# Reshaping a nanobody against DivK

The starting design is a 126-residue nanobody that lays all three CDR loops across the polar-differentiation response regulator DivK from Betaproteobacteria. Structures and changes in binding are all computed from predicted interfaces, not measured.

The target sequence, possibly a single domain: MGRRLLLVEDDERSRRLLVDVLGYYGFEVVSVGSGEEAIEVARRSLPDAALLDIQLPGISGFEVLAALRSMQGTDRLPILAVTASVMHEERARILEAGFDAYVPKPVNIRELTELLQRLLPESGPHDRG

The starting nanobody: QVQLVESGGGLVQAGGSLRLSCAASGRTSILRSMGWFRQAQGKEREFVATILLRFGNTYYTNSVKGRFTISRDDATNTVYLQMNSLKPEDTAIYYCAANPFITRREEIEPEEVDYWGQGTQVTVSS

Predicted structure:
């Protein structure tokens, strides 16, 4: 299992920051600004995990989740929600949709990277071959 | 929505073994992690071990590494804690814990736990 992340974030500045930081921690980040692009990218090459902003122009992060889960081989793909709200109702919606975790905005980089490192640990020598 | 029922606690001699079970019922499909905490007399509840249900990753507090093993049976929604080489300082009420989301840190704080069991007493005699 590699360390390729699909990042879906419509705000260009936030997207650039996350790509830079996650790259520093050794993740290969494929980032897109829309849900439609996210689905197309995933069809060509599945990521090892996805980080989806819930609120996107066009199709929402909930719709992207559903589309990713419909693809072959994604039942155990970690999919994390990024959300501006941690209120009970929004947390319940994220739960009901089937996300594996959520990350509140503003994103805490240390907590995000620690979570991703647990889900996608660096390969040992035997994992590479 | 989710109920957790522990079993397997009891009295055991130092050096002995016990196996705790935690059966989850209700809306178990929403769960992403399950684990164990413990609370000794007069102390705060502390993290012991956790397992990520869909991914199988396990994490342990340092004092139990090598002695305790957490495992799961997906068919029965049951998580086990095999406790070997028990010491008197392992004496505590052991609580099953479950969450619908994977927590940010390996060691989970009690405040982050969504569902608790009732607890089962483990007493290790000298």
């Amino acid at each position: 299992m590699g360390r390729r992340l699909l990042l879906v974030e419509d705000d260009e500045r936030s997207r650039r920051l996350l790509v830079d930081v996650l790259g520093y921690y050794g993740f290969e980040v494929v980032s897109v600004g829309s849900g439609e692009e996210a689905i197309e990218v995933a069809r060509r090459s599945l990521p090892d995990a996805a980080l989806l902003d819930i609120q996107l122009p066009g199709i929402s992060g909930f719709e992207v989740l559903a589309a990713l889960r419909s693809m072959q081989g994604t039942d155990r793909l970690p999919i994390l929600a990024v959300t501006a709200s941690v209120m009970h109702e929004e947390r319940a919606r994220i739960l009901e949709a089937g996300f594996d975790a959520y990350v509140p905005k503003p994103v805490n980089i240390r907590e995000l990277t620690e979570l991703l490192q647990r889900l996608l640990p660096e390969s040992g020598p035997h994992d590479r071959g | 929505q989710v109920q957790l029922v522990e079993s397997g606690g009891g009295l055991v001699q130092a050096g002995g073994s016990l196996r705790l079970s935690c059966a989850a019922s209700g809306r178990t499909s929403i769960l992403r992690s399950m684990g164990w905490f413990r609370q000794a007399q007069g102390k705060e509840r502390e993290f012991v071990a956790t397992i990520l249900l869909r991914f199988g990753n396990t994490y342990y507090t340092n004092s139990v590494k090598g002695r305790f093993t957490i495992s799961r049976d997906d068919a029965t929604n049951t998580v086990y804690l095999q406790m070997n080489s028990l010491k008197p300082e392992d004496t505590a009420i052991y609580y099953c814990a479950a969450n619908p989301f994977i927590t940010r840190r390996e060691e989970i704080e009690p405040e982050e736990v969504d569902y608790w069991g009732q607890g089962t007493q483990v007493t290790v005699s000298s």

Numbering is sequential along each chain, with no antibody scheme. CDR1 meets the target's helix at Leu95 and Glu96, CDR2 covers its loops around Arg76 and Asp100, and CDR3 stretches from its Arg91 to Glu111 and Arg118. Each round modifies the parent sequence, the best design so far. Changed residues are always the nanobody's.

## Val32, Ala52, Val102 and Val104

What happens with valine in place of Arg32, Ile102 and Arg104, and alanine in place of Leu52? The arginines form salt bridges with DivK's Asp100 and Glu111, respectively. Ile102 hydrogen-bonds to Asp100 backbone to backbone, and Leu52 grazes Arg118 and Leu119.

Predicted binding is greatly reduced, and the nanobody cannot be placed reliably. Losing charge pairs may contribute, but no single change can be blamed.

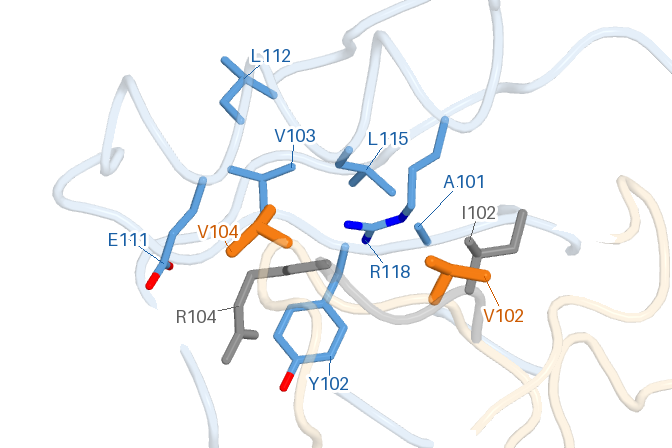
Val104 and Val102 near DivK's Glu111, Leu115 and Arg118, with old side chains gray, new ones orange and target residues blue. Throughout, dashed lines are the polar contacts of just the one model drawn; only those that persist from model to model count as bonds in the text.

## Leu103, Pro104 and Pro105

Can CDR3 take leucine in place of Thr103 and proline in place of Arg104 and Arg105? Both arginines pair with the target's Glu111, while the backbones of 103 and 104 bond to its Arg118.

Predicted affinity decreases sharply. Positions 103 and 104 lose steady contact, and Pro105 rests against Arg118. Consecutive prolines may stiffen the loop into an unsuitable shape.

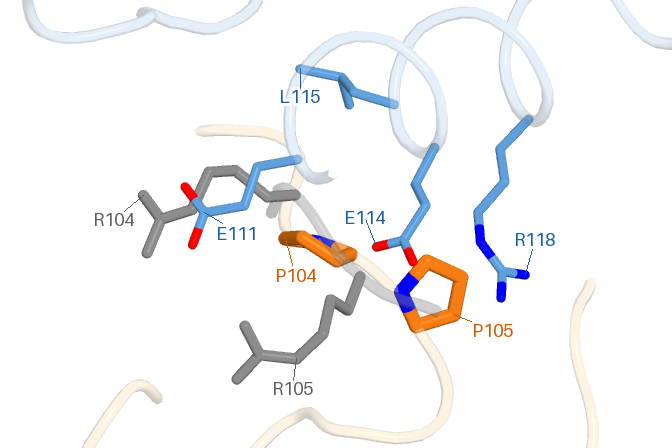
Pro104 and Pro105 with DivK's Glu111 and Arg118.

## Ile32 and Leu105

How about isoleucine in place of Arg32 and leucine in place of Arg105? These arginines pair with DivK's Asp100 and Glu111, and Arg32 also bonds to its Gly98 backbone.

The pair is expected to hurt badly, leaving no trustworthy pose. Hydrocarbon side chains cannot supply those polar interactions, which may be why.

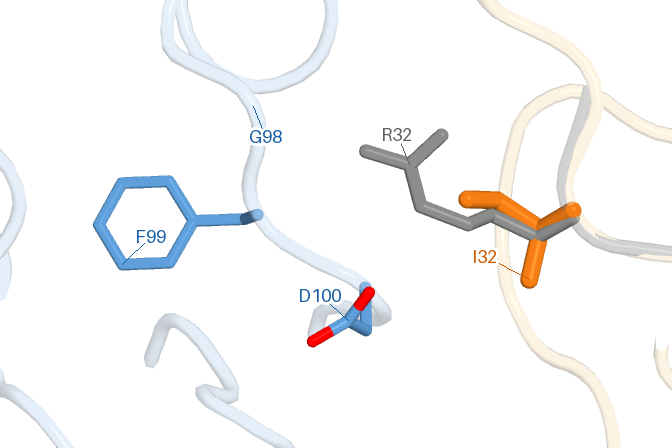
Ile32, overlaid on the parent's pose, beside DivK's Gly98 and Asp100.

## Tyr32, Gln59, Thr102 and Leu105

What follows from tyrosine in place of Arg32, glutamine in place of Tyr59, threonine in place of Ile102 and leucine in place of Arg105? On the target, Arg32 and Ile102 hold Asp100, Tyr59 leans against Arg118, and Arg105 pairs with Glu111.

Predicted binding drops steeply, with no dependable placement. Tyrosine can donate a hydrogen bond but lacks arginine's charge, one possible cause among several.

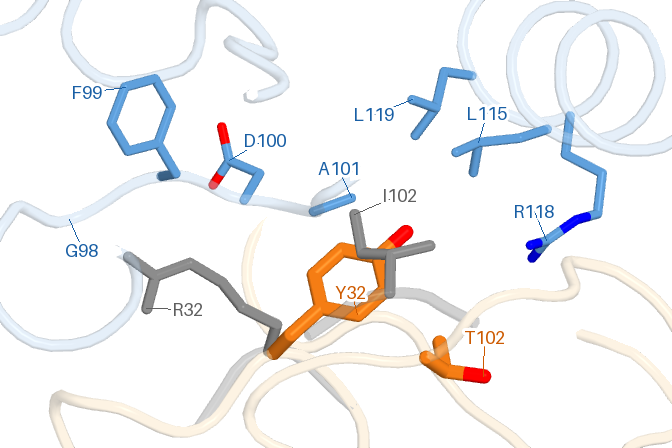
Tyr32 and Thr102, overlaid on the parent's pose, near DivK's Asp100 and Leu119.

## Ser55 and Leu100

Does it help to put serine in place of Phe55 and leucine in place of Pro100? Phe55 covers DivK's Arg76, Pro78, Asp100 and Leu119, while Pro100 touches its Leu95.

Predicted affinity falls a long way. Leu100 keeps the Leu95 contact, but Ser55 makes no lasting contact. Serine is probably too small and polar for the greasy patch at Pro78 and Leu119.

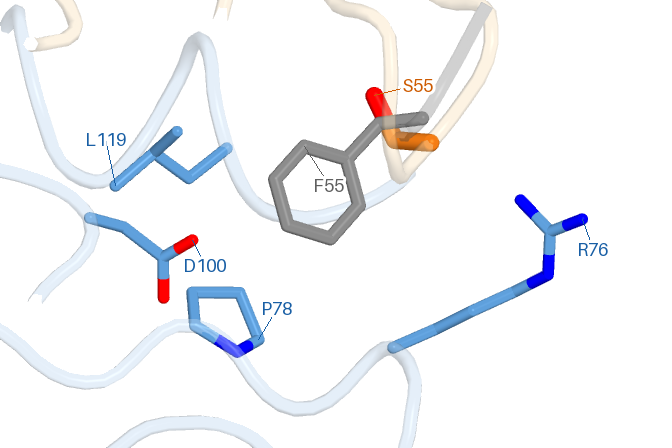
Ser55 with DivK's Arg76, Pro78, Asp100 and Leu119.

## Phe32, Asp59 and Tyr101

What about phenylalanine in place of Arg32, aspartate in place of Tyr59 and tyrosine in place of Phe101? Arg32 and Tyr59 meet the target's Asp100 and Arg118, while Phe101 nestles among its Arg91, Ile94, Leu95, Ala101 and Tyr102.

Predicted binding is much reduced, and the pose is uncertain. Burying a hydroxyl at 101 could be costly, though every variant lacking Arg32 has fared similarly.

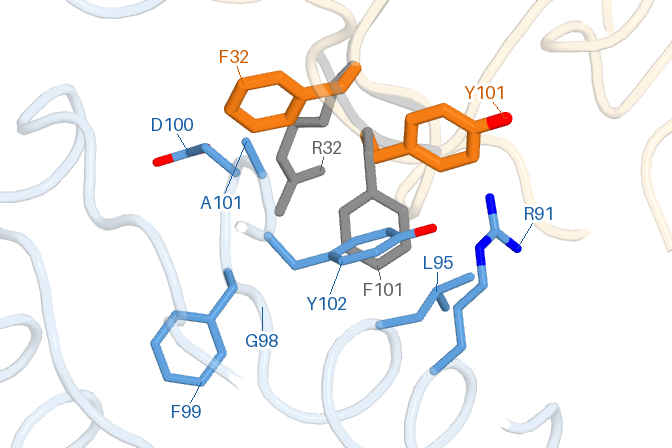
Tyr101 and Phe32, overlaid on the parent's pose, near DivK's Leu95, Asp100 and Tyr102.

## Lys27 and Asp100

How does the nanobody fare with lysine in place of Arg27 and aspartate in place of Pro100? Arg27 pairs with DivK's Glu96, and Pro100 sits against its Leu95.

Predicted affinity decreases. Lys27 keeps the salt bridge and the new aspartate adds one to Arg91. However, the nanobody's Arg32 loses its bridge to the target's Asp100, and Arg104 its backbone bond to Arg118. Those losses may outweigh the gain.

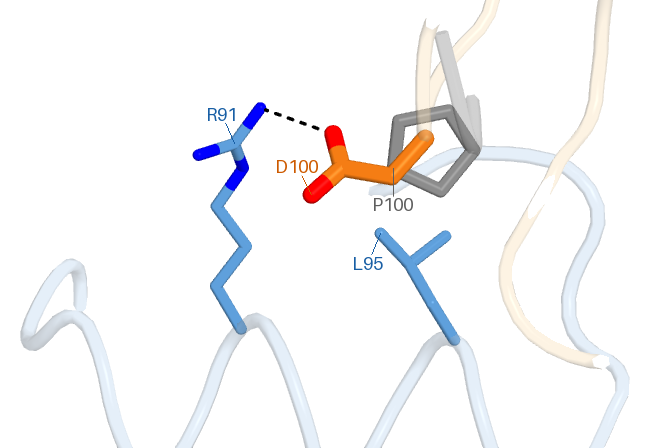
The nanobody's Asp100 beside DivK's Arg91 and Leu95.

## Val55, Gly100, Leu103 and Pro108

What comes of valine in place of Phe55, glycine in place of Pro100, leucine in place of Thr103 and proline in place of Ile108? Phe55 covers the target's Pro78 patch, Pro100 touches Leu95, and Thr103's backbone bonds to Arg118. Ile108 has no regular partner.

The combination is expected to hurt. Leu103 keeps the backbone bond and Pro108 stays clear, but Val55 and Gly100 only brush the target. Several contacts with Arg118 also disappear, suggesting a looser fit.

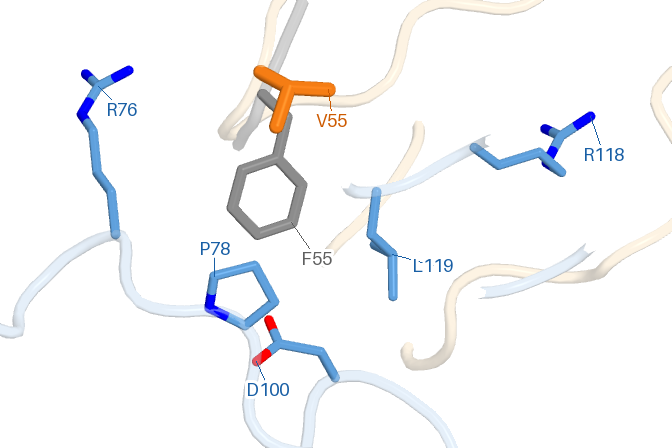
Val55 near DivK's Pro78, Arg118 and Leu119.

## Arg57 and Gln100

Does DivK suit arginine in place of Asn57 and glutamine in place of Pro100? Asn57 bonds to the target's Arg118 backbone, and Pro100 touches its Leu95.

Predicted binding is improved, and this becomes the parent sequence. Arg57 reaches the Leu119 backbone and lies against Pro121. Gln100 keeps Leu95 and hydrogen-bonds to Arg91. The longer polar side chains may both help. Meanwhile, the nanobody's Arg32 trades its Gly98 and Asp100 contacts for backbone bonds to Leu95 and Phe99, so its salt bridge appears dispensable here.

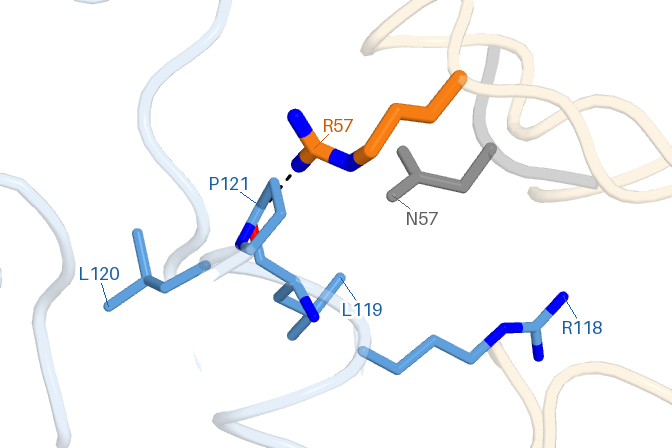
Arg57 beside DivK's Arg118, Leu119, Leu120 and Pro121.

## Val55, Leu103, Pro104 and Ala105

What does this parent make of valine in place of Phe55, leucine in place of Thr103, proline in place of Arg104 and alanine in place of Arg105? Phe55 covers the target's Pro78 patch, Arg104 pairs with Glu111 and Glu114, and 103 and 105 bond to Arg118.

Predicted affinity increases, and all four changes join the parent sequence. Val55 contacts Pro78 and Leu119, Pro104 fits against Glu111 and Leu115, and the backbone bonds to Arg118 survive. Shape seems able to substitute for salt bridges here. Leu103 and Pro104 fared poorly alongside Pro105, perhaps because proline, unlike alanine, has no backbone NH to donate, though other positions differed too.

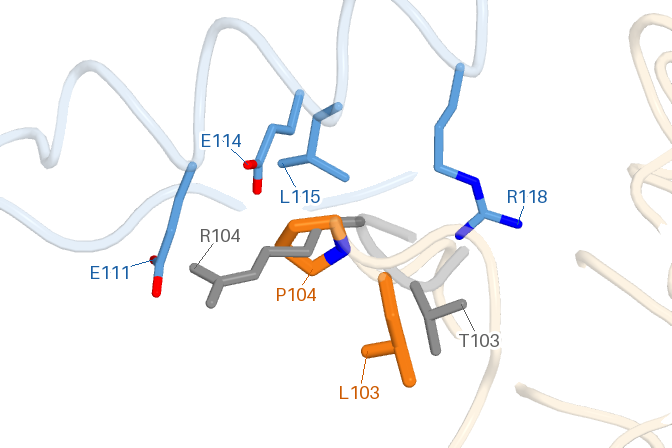
Pro104 and Leu103 with DivK's Glu111, Leu115 and Arg118.

## Tyr54 and Leu101

Is there room for tyrosine in place of Arg54 and leucine in place of Phe101? Arg54 pairs with DivK's Asp100 and bonds to Asp75 and Arg76, despite the like charge of nearby Arg69. Phe101 fills the Ile94–Leu95 pocket.

Predicted binding is reduced. Tyr54 retains only contact with Arg76, and Leu101 no longer reaches Ile94. A lost polar network and a less filled pocket are both plausible causes.

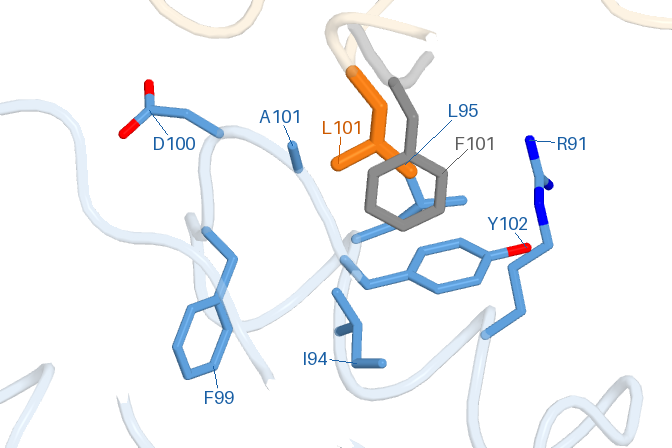
Leu101 among DivK's Ile94, Leu95, Ala101 and Tyr102.

## Glu54 and Ile104

What if the nanobody has glutamate in place of Arg54 and isoleucine in place of Pro104? Arg54 sits between the target's Arg69 and Asp100, and Pro104 against its Glu111 and Leu115.

Predicted affinity decreases greatly, and no convincing pose emerges. Glutamate might suit Arg69, but it would face Asp100 with a like charge. Isoleucine may also reshape CDR3.

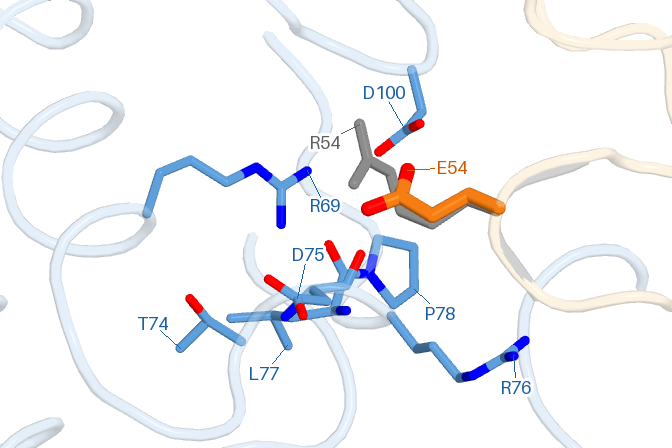
Glu54, overlaid on the parent's pose, near DivK's Arg69, Asp75 and Asp100.

## Tyr27 and Asn104

What is the effect of tyrosine in place of Arg27 and asparagine in place of Pro104? Arg27 pairs with DivK's Glu96, while Pro104 meets its Glu111 and Leu115.

The changes are expected to hurt substantially. Tyr27 only skims Glu96, whereas Asn104 keeps proline's partners. The missing salt bridge and a more flexible loop may matter, but the contacts hardly explain so large a drop.

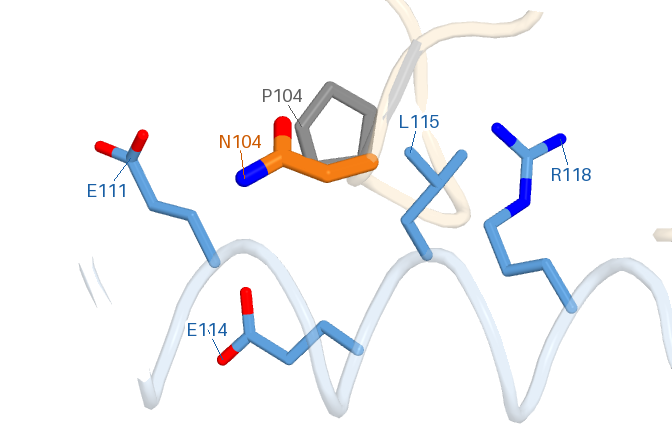
Asn104 beside DivK's Glu111, Glu114 and Leu115.

## Asp50 and Ile101

How do aspartate in place of Thr50 and isoleucine in place of Phe101 work out? Thr50 grazes the target's Arg118, and Phe101 occupies the pocket by Ile94.

Predicted binding weakens. Asp50 gains a salt bridge to Arg118, but Ile101 loses Ile94 and Ala101, and the nanobody's Ile30 leaves Leu95. Isoleucine probably fills the pocket less well than the ring does.

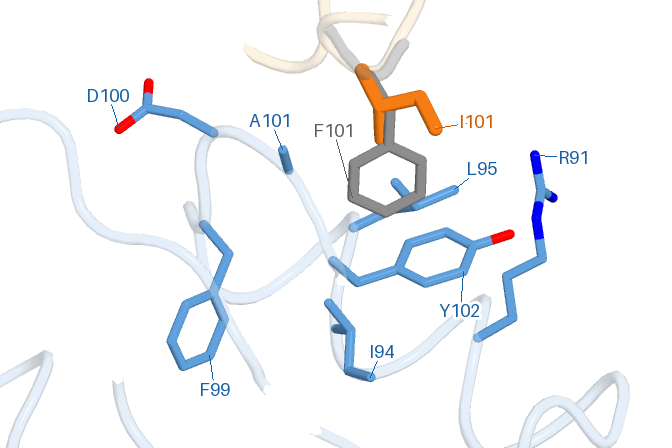
Ile101 near DivK's Ile94, Leu95, Ala101 and Tyr102.

## Met57, Asp59, Phe100 and Gln102

Can the interface accommodate methionine in place of Arg57, aspartate in place of Tyr59, phenylalanine in place of Gln100 and glutamine in place of Ile102? Arg57 and Tyr59 bond to DivK's backbone around Arg118, and Gln100 touches Leu95. Ile102 bonds to Asp100 and contacts Leu115 and Leu119.

Predicted binding is severely reduced, and the nanobody shifts. Met57 meets Leu115, Arg118 and Leu119, and Asp59 pairs with Arg118, but Phe100 scarcely reaches Leu95 and Gln102 disengages. The new contacts apparently cannot replace the backbone bonds.

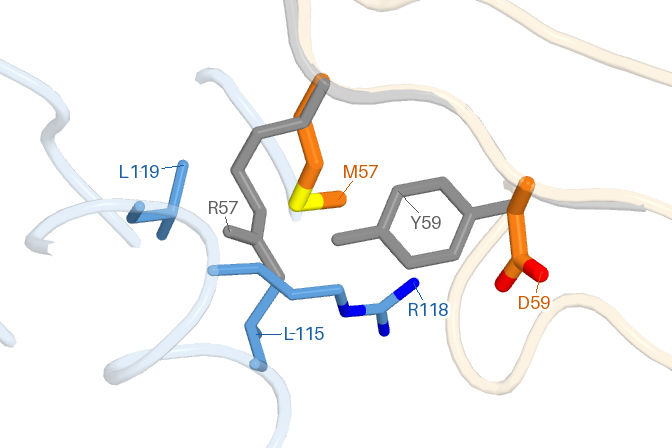
Met57 and Asp59 near DivK's Leu115, Arg118 and Leu119, with the old binder overlaid on the new pose.

## His103, Arg104 and Arg105

What about histidine in place of Leu103 and arginine in place of Pro104 and Ala105? Pro104 rests against the target's Glu111 and Leu115, and its neighbors' backbones bond to Arg118.

Predicted affinity plunges, and the complex cannot be modelled with confidence. Earlier parents carried both arginines, so the cause may be histidine or the altered context, including Val55.

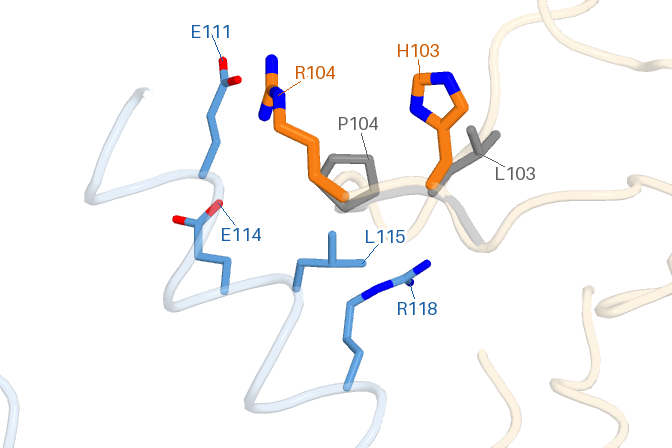
Arg104 and His103 with DivK's Glu111, Glu114 and Arg118.

## Ile31, Gly105 and Thr108

What happens with isoleucine in place of Leu31, glycine in place of Ala105 and threonine in place of Ile108? Only Ala105 consistently engages DivK, through a backbone bond to Arg118.

These changes are expected to help, and they enter the parent sequence. Gly105 keeps the bond, Thr108 lightly touches Arg118, and Ile31 stays away. The contacts do not explain the gain, though glycine may ease the turn after Pro104.

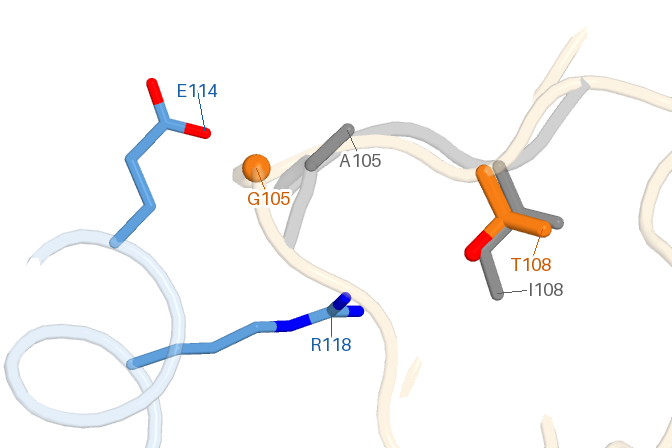
Gly105 and Thr108 near DivK's Glu114 and Arg118.

## Asp54, Glu57, Ser101 and Glu103

How does DivK receive aspartate in place of Arg54, glutamate in place of Arg57, serine in place of Phe101 and glutamate in place of Leu103? Arg54 pairs with its Asp100, Arg57 and Leu103 bond to its Arg118, and Phe101 fills the pocket.

Predicted binding is far weaker, with no reliable arrangement. Acid facing Asp100 and a vacated pocket are likely contributors.

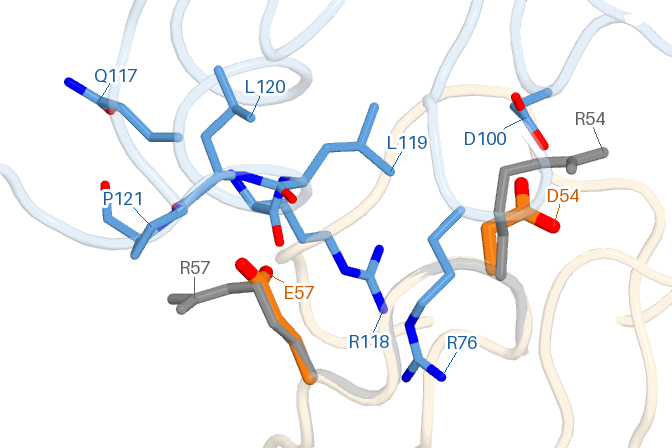
Asp54 and Glu57, overlaid on the parent's pose, near DivK's Arg76, Asp100 and Arg118.

## What DivK wants from a binder

The best design carries Ile31, Val55, Arg57, Gln100, Leu103, Pro104, Gly105 and Thr108. Its interface is confidently modelled, and its predicted binding is greatly improved over the start.

Its sequence is: QVQLVESGGGLVQAGGSLRLSCAASGRTSIIRSMGWFRQAQGKEREFVATILLRVGRTYYTNSVKGRFTISRDDATNTVYLQMNSLKPEDTAIYYCAANQFILPGEETEPEEVDYWGQGTQVTVSS

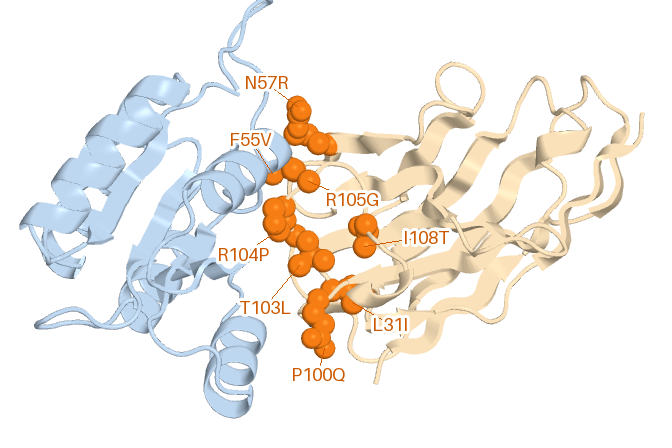
The final complex, with DivK pale blue, the nanobody pale orange and side chains that differ from the start as orange spheres.

Every round combines changes, so preferences at single positions remain inferences. The predictions favor nanobody arginines at 32 and 54, around the target's Asp100 and nearby backbone, and at 27, facing its Glu96. They favor Phe101 in the Ile94–Leu95 pocket, with polar Gln100 reaching Arg91. Ile102 and a hydrophobic residue at 55 cover the target's Leu119.

Around DivK's Arg118, the predictions favor backbone hydrogen bonds, involving Arg57, Tyr59, Leu103 and a small, non-proline residue at 105, with Pro104 against the helix. They disfavor acids at 54, smaller side chains at 101, replacing Arg32, and giving up a close fit or backbone bonds to gain another salt bridge.